Fitting a nanobody to a lipocalin-like protein

A protein surface that mixes oily side chains with polar and charged ones sets a binder an awkward chemical problem. Covering the oily parts also strips water from their neighbours, which then need new hydrogen-bond partners. The target here, a lipocalin-like domain-containing protein from an unclassified Limnohabitans, presents such a mixture across its strands and loops.

The target sequence, possibly one domain of the full protein, is: MKPSRTWACWITGACLAGLAACSTAPTAAGCAAEDISAEQLVGTWRVTWAGQSMPWTLLLRPHPEHEGSLRGTLMQNPQHFAVAADIEEGEFTMEESHDGQRIAATWLGKLQAGSCGQIITGERQEGSAGQAPQRFEMRSDRLR

The starting nanobody is: EVQLVESGGGLVQAGGSLRLSCVASGISSGLWYQAWYRQPPGNERDWVATIADGTAHYADSVKGRFTVSRDNAKNTLYLQMNSLEPEDTATYYCWDLLNEIWGQGTLVTVSS

Modelled complex:
Amino acid sequence: MKPSRTWACWITGACLAGLAACSTAPTAAGCAAEDISAEQLVGTWRVTWAGQSMPWTLLLRPHPEHEGSLRGTLMQNPQHFAVAADIEEGEFTMEESHDGQRIAATWLGKLQAGSCGQIITGERQEGSAGQAPQRFEMRSDRLR
Amino acid sequence: EVQLVESGGGLVQAGGSLRLSCVASGISSGLWYQAWYRQPPGNERDWVATIADGTAHYADSVKGRFTVSRDNAKNTLYLQMNSLEPEDTATYYCWDLLNEIWGQGTLVTVSS
Repeated sequence: MKPSRTWACWITGACLAGLAACSTAPTAAGCAAEDISAEQLVGTWRVTWAGQSMPWTLLLRPHPEHEGSLRGTLMQNPQHFAVAADIEEGEFTMEESHDGQRIAATWLGKLQAGSCGQIITGERQEGSAGQAPQRFEMRSDRLR
Repeated sequence: EVQLVESGGGLVQAGGSLRLSCVASGISSGLWYQAWYRQPPGNERDWVATIADGTAHYADSVKGRFTVSRDNAKNTLYLQMNSLEPEDTATYYCWDLLNEIWGQGTLVTVSS
């Protein structure tokens, strides 16, 4: 009987007894959106959206106190504001603050399938009632 | 550790010119997003100009008189200031996004 189940069984043949070794082999070289970790989002991002006269730049760094979370700076040239962000199963969330205390805007996005953590799209919502959301795309600029 | 050092400030007559420099030491990732800010005496820090990926942006108050540029080989950011006016008197600071650092500032005084 050929392994009609999965190819993964052959790769971990000695560990098929249900041992922890199964958790050490990420699928598809870690490119699946649900497998992208916060550390892979560290760096600079170019943020674009319709109707903006200047591009925005986002810098993400590891959070100093919360493993798996991100902190950073959003450049809405000429101003720069603090952000906090998270990624979970390909879903990106970010909170933007203008005074370091209150949330001025919330960003909700998803890693684009096939981008290997390089492209996130979604919507930015300002905290004011009646404000229309702004659709955004952000592209990793890690080589810089 | 990256450090930014401004230079080129001084006393100049109205209508004159100055060129400020901001030299980065302690090489890290590329220095492609940098800006000039200024703080007039007794006032808050105001944005002057930004250069990002070779593209320059200017505050309305300096557009046409000031030019920001960058020499990547020397890790140096420049601000060419022409047609200076007394309201341009301030301490000028450079800033780098990637390293999240400010320079120490250089004083420019424009006399009437």

All structures and binding outcomes here come from computation, and none from laboratory measurement. Residues are numbered sequentially along each chain, without an antibody numbering scheme. A script picks the substitutions, in the nanobody's binding loops (CDR1, CDR2 and CDR3), and each mutant is built on and compared with the best design so far. At the outset that is the starting nanobody, which cannot be placed reliably on the target.

What does Y33→F, in the binder's CDR1, do? Result: the mutant underperforms in silico. Phenylalanine keeps the aromatic ring and gives up the hydroxyl, but neither version has a dependable pose, so contacts cannot explain the difference.

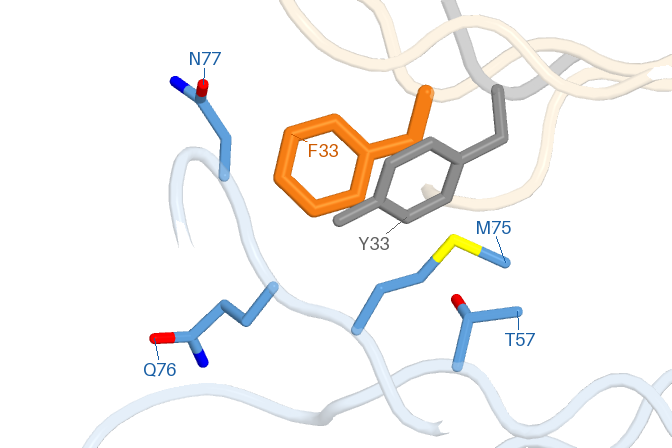
Y33→F near target T57, M75, Q76 and N77, with the old side chain gray, the new one orange and target residues blue. These views use one predicted model apiece and draw its polar contacts as dashes; some don't hold up in repeat predictions, and the text doesn't count them.

How does Y33→P fare at the same position? Result: the calculation disfavors it, and Y33 stays. Proline removes the aromatic ring and constrains the backbone, though again there is no trustworthy interface to interpret.

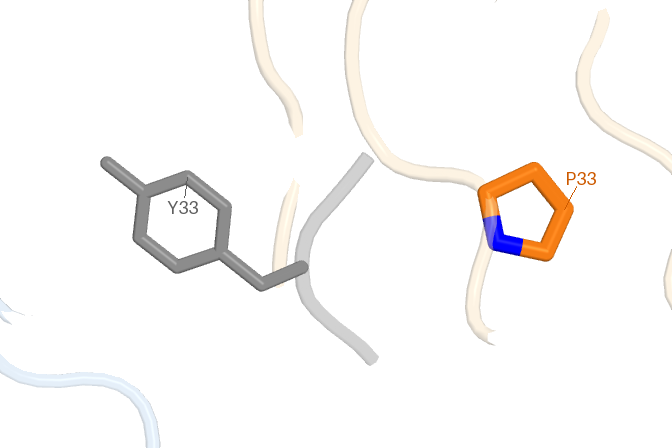
Y33→P, with the old binder laid onto the new pose and no target residue close enough to draw.

What happens with H57→Q in CDR2? Result: this mutant is expected to be a stronger binder and becomes the best design so far. The nanobody now takes up a defined position, with its Q57 hydrogen-bonded to target N77. Both side chains end in amides that can donate and accept hydrogen bonds, which plausibly makes them a good match.

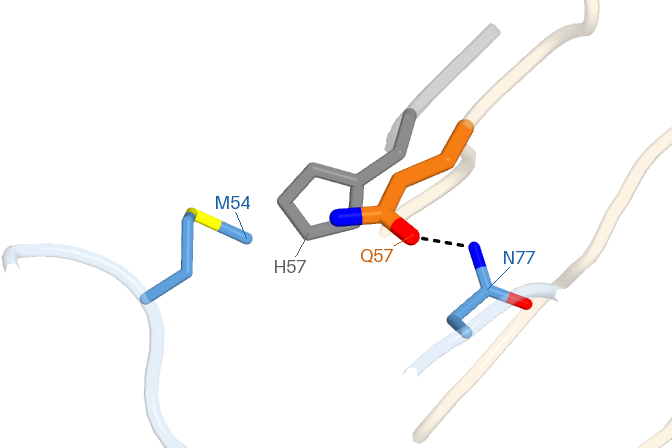
H57→Q beside target M54 and N77.

What is the effect of W95→L in CDR3? Result: it underperforms badly in silico and is dropped. Binder W95 lies against target M75 and H80, whereas the leucine mutant has no reliable placement. The smaller side chain probably cannot replace the broad surface of the indole ring.

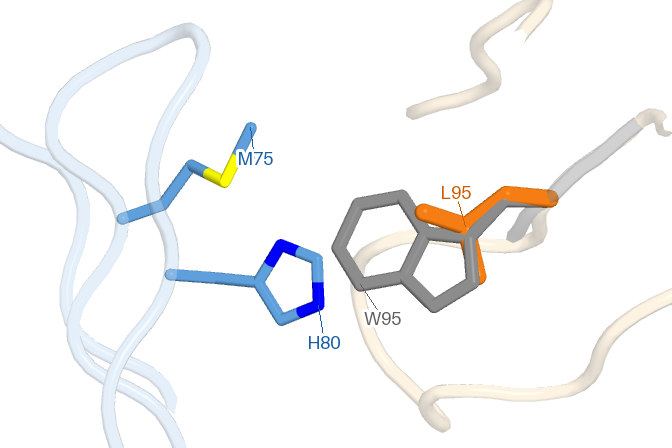
W95→L overlaid on the earlier pose, with target M75 and H80.

What if S28→T and W32→I in CDR1, D53→H in CDR2 and E100→R in CDR3 come together? Result: the combination is favored by the calculation, and all four are carried forward. The pose shifts. Binder position 28 makes no lasting contact before or after. Where W32 meets target T44 and R144, I32 rests against target D141. Binder D53's salt bridge to target R144 gives way to H53, which touches target R46 and T57 and hydrogen-bonds to D141.

Binder R100 stays against target L59 and R61, but loses E100's salt bridges to R61 and R71 and its hydrogen bond to T73, and brings a like charge close to R61. Elsewhere, binder Y33 gains a hydrogen bond to target N77. Binder Y37 loses one to the backbone of target P78, while binder W95 and L97 part from target H80 and T73, respectively. No single substitution can take the credit for this trade.

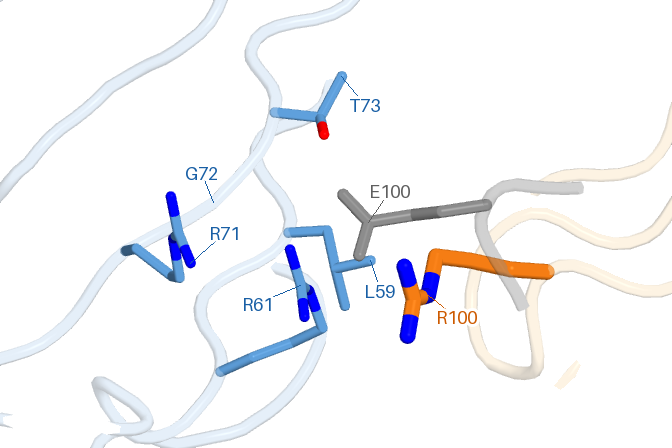
E100→R among target L59, R61, R71, G72 and T73.

How does the design respond to G54→S in CDR2? Result: a much weaker binder is expected, so glycine stays. Binder G54 has no steady contact with the target, yet serine leaves the pose uncertain. Contacts do not explain this, but the loop may need a backbone shape that glycine adopts most easily.

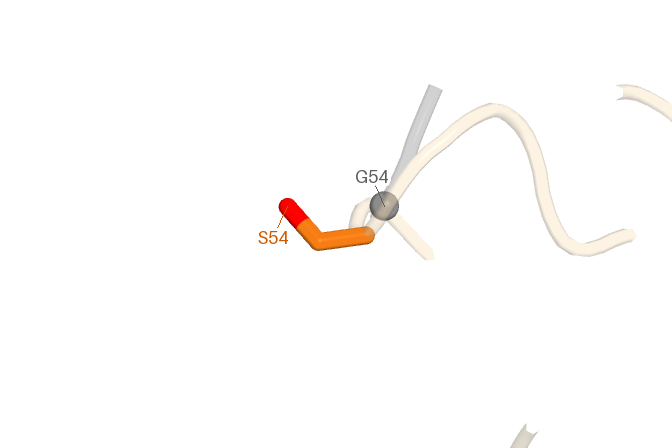
G54→S overlaid on the earlier pose, with no target residue close enough to draw.

What about T55→E, next door in CDR2? Result: it is disfavored by the calculation and set aside. Binder T55 sits against target M54, while E55 instead touches target P55 and forms a salt bridge with R46. The new ion pair may not repay the lost methionine contact and the cost of taking water away from a charge.

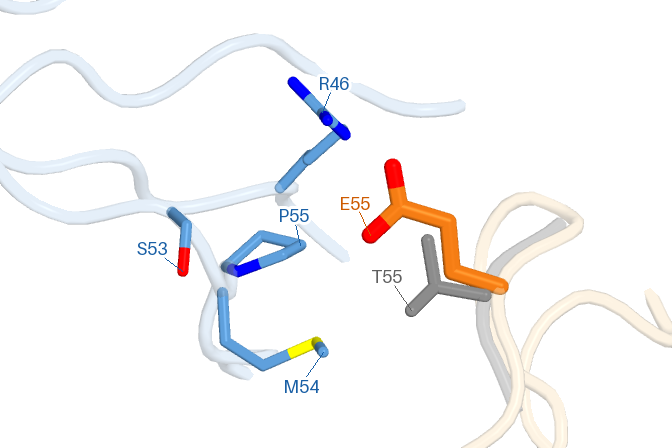
T55→E near target R46, S53, M54 and P55.

What comes of L98→Q in CDR3? Result: the mutant underperforms in silico, and leucine is retained. Binder L98 nestles against target T44, which glutamine only grazes, and binder R100 also loses contact with target L59. A nonpolar side chain appears to seat this stretch of loop better.

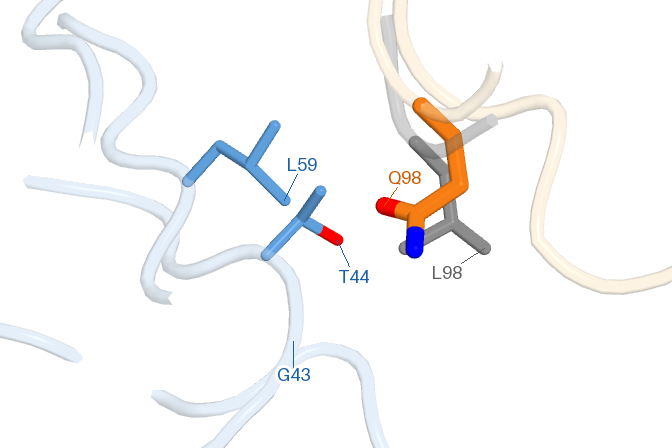
L98→Q with target G43, T44 and L59.

How does T50→M in CDR2 turn out? Result: the calculation strongly disfavors it, so T50 remains. This threonine lies against target N77, and with methionine no dependable pose emerges. The longer chain, which lacks a hydroxyl, may crowd a snug polar spot.

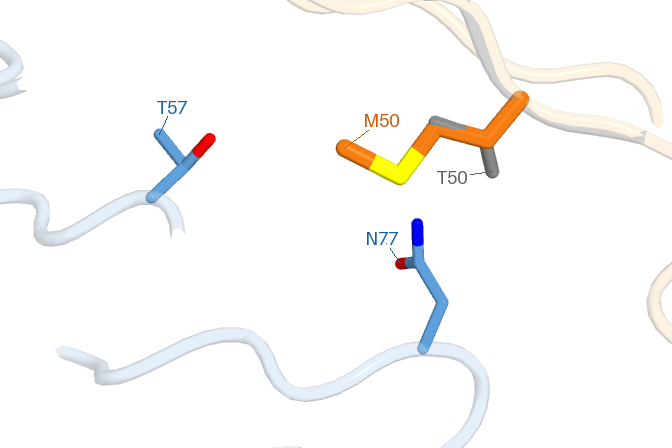
T50→M overlaid on the earlier pose, with target T57 and N77.

What does G30→W bring to CDR1? Result: the two designs are about level in silico, and glycine is kept. Binder G30 makes no consistent contact, whereas tryptophan reaches target R144. An added contact does not necessarily improve predicted binding.

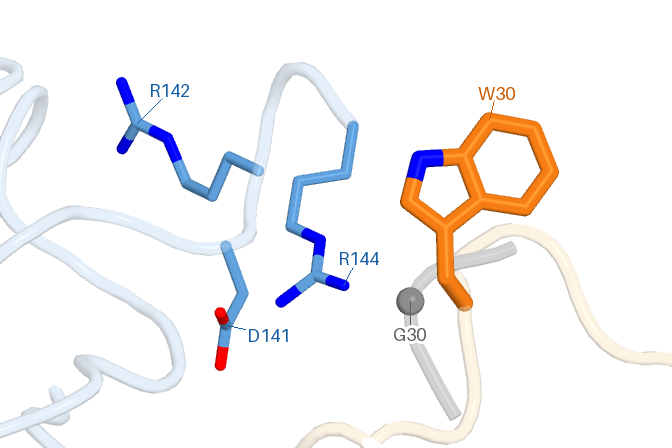
G30→W near target D141, R142 and R144.

What follows from combining H53→R, T55→F and Q57→M in CDR2 with R100→H in CDR3? Result: this mutant is expected to be a far weaker binder and is discarded. The original CDR2 residues touch target R46, M54 and T57 and hydrogen-bond to D141 and N77, while binder R100 meets target L59 and R61. The mutant cannot be placed with confidence. Losing the Q57 amide or putting arginine near target R46 could contribute, but the effects cannot be separated.

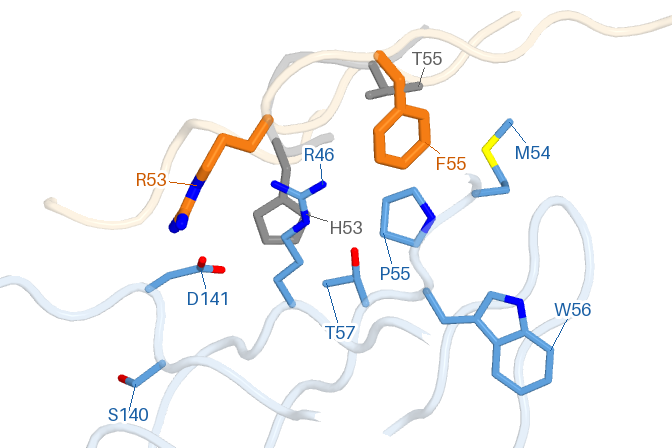
H53→R and T55→F overlaid on the earlier pose, near target residues including R46, M54, T57 and D141.

How does N99→Y in CDR3 compare? Result: it outperforms the best design so far in silico and takes its place. Neither asparagine nor tyrosine holds a steady contact with the target here, so the contacts leave the gain unexplained.

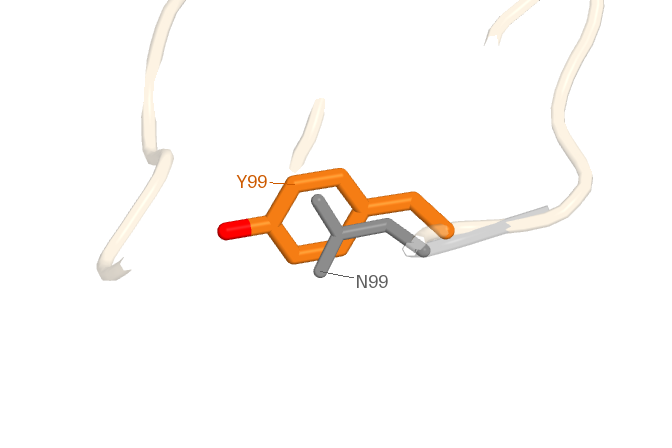
N99→Y, with no target residue close enough to draw.

Back in CDR1, what does Y33→L do? Result: it is heavily disfavored by the calculation and is not kept. Binder Y33 now lies across target T57 and M75 and hydrogen-bonds to N77. Leucine offers neither a flat ring nor a hydroxyl, which may be why the mutant finds no settled pose.

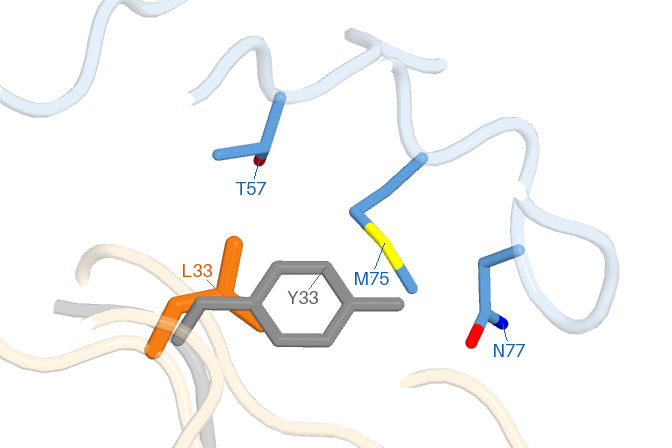
Y33→L overlaid on the earlier pose, with target T57, M75 and N77.

And what of the more flexible Y33→M? Result: a much weaker binder is expected, and tyrosine stays. Its contacts with target T57, M75 and N77 again give way to an uncertain placement. Since phenylalanine and proline also fall short in the starting design, both ring and hydroxyl seem to matter.

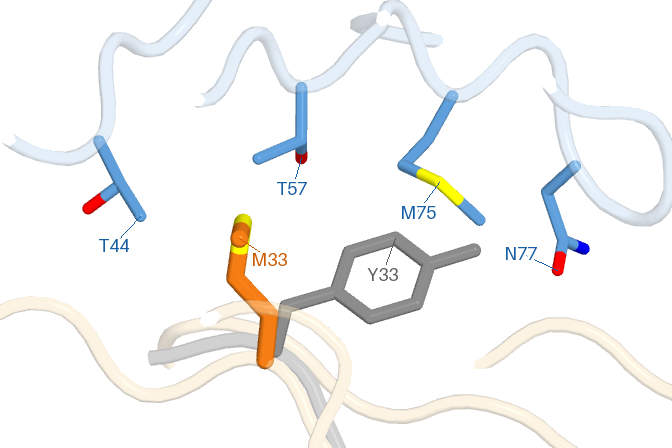
Y33→M overlaid on the earlier pose, with target T44, T57, M75 and N77.

What happens with R100→T in CDR3? Result: the calculation favors it, making it the best design so far. Binder R100 touches target L59 and R61, with its positive charge close to that of R61. Threonine instead hydrogen-bonds to R61, and binder Y33 gains close packing with target N77. Exchanging repulsion for a neutral hydrogen-bond partner is a likely source of the gain.

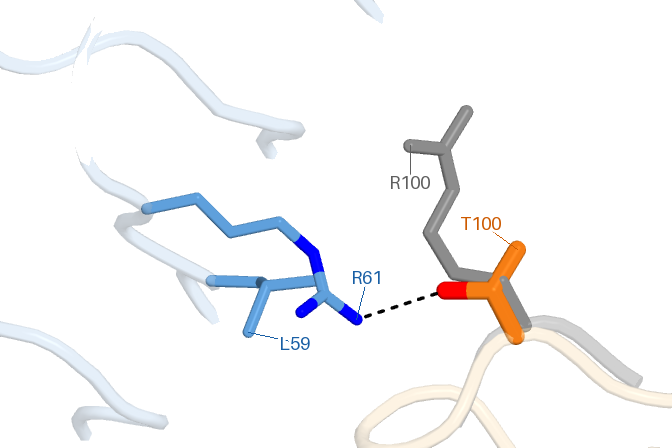
R100→T beside target L59 and R61.

How does A56→T in CDR2 fare together with L97→A, L98→E and T100→E in CDR3? Result: the set underperforms in silico by a wide margin, and none of it is adopted. Binder A56 has no regular contact, but L97 covers target T57, L59 and M75. Binder L98 touches target T44, and both its backbone and T100 hydrogen-bond to target R61. The mutant has no reliable pose. Losing two leucines may outweigh any attraction between the glutamates and target R61, though no one substitution can be blamed.

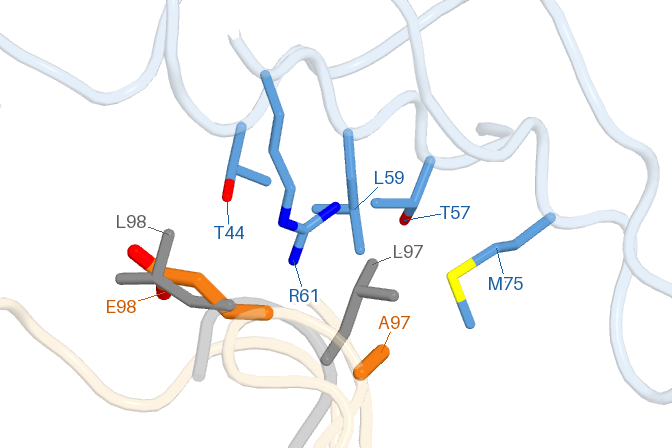
L97→A and L98→E overlaid on the earlier pose, with target T44, T57, L59, R61 and M75.

What does the reversal Y99→N do in CDR3? Result: the mutant is expected to be a weaker binder, so Y99 stays. Either residue only brushes target R61, but with asparagine, binder Y33 loses its packing against target N77. Tyrosine comes out ahead in both directions, perhaps through an indirect effect on how the nanobody sits.

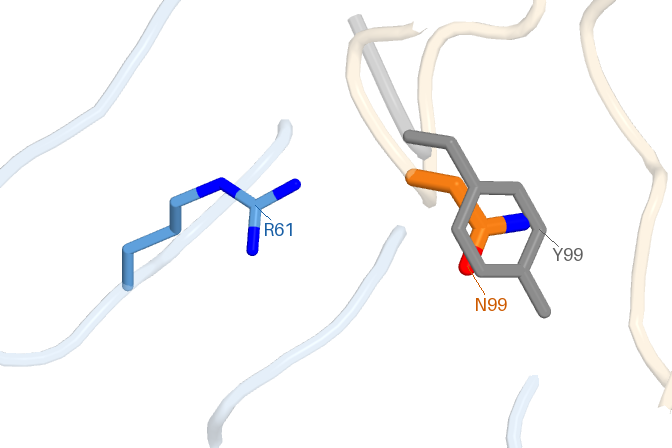
Y99→N near target R61.

The overall best design carries S28→T, W32→I, D53→H, H57→Q, N99→Y and E100→T. It far outperforms the start in silico, and its interface is predicted with confidence.

Its sequence is: EVQLVESGGGLVQAGGSLRLSCVASGITSGLIYQAWYRQPPGNERDWVATIAHGTAQYADSVKGRFTVSRDNAKNTLYLQMNSLEPEDTATYYCWDLLYTIWGQGTLVTVSS

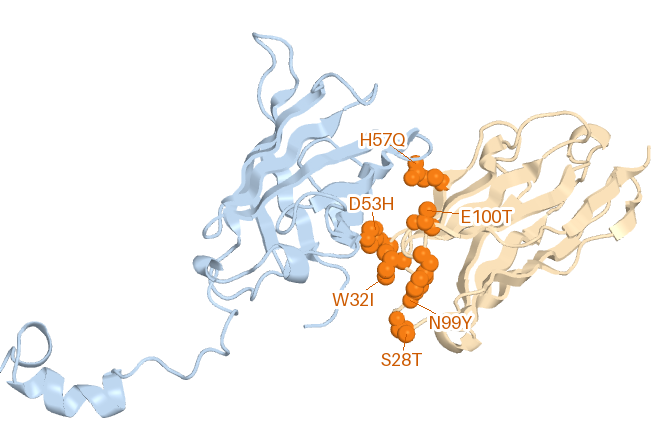
The whole final complex, with the target pale blue, the binder pale orange and side chains that differ from the start as orange spheres.

The predictions favor a binder that covers this target's nonpolar patch and supplies hydrogen bonds around it. Binder Y33, W95 and L97 provide aromatic and aliphatic cover for the patch formed by target T57, L59 and M75, while binder L98 meets target T44 and binder T55 meets target M54. Target N77 is a polar hub, hydrogen-bonded by the binder's Y33, T50 and Q57 and flanked by framework W47, which also touches target P78.

At the charged edges, binder H53 hydrogen-bonds to target D141 with I32 alongside, although neither is tested alone. Facing target R61, a small neutral hydrogen-bonding residue at binder position 100 is preferred to arginine. Glycine at binder position 54 and tyrosine at 99 are favored despite little or no direct contact. The calculations argue against replacing the binder's Y33, shrinking W95, lengthening T50 or making L98 polar, and against assuming that a new salt bridge is worth the packing it displaces.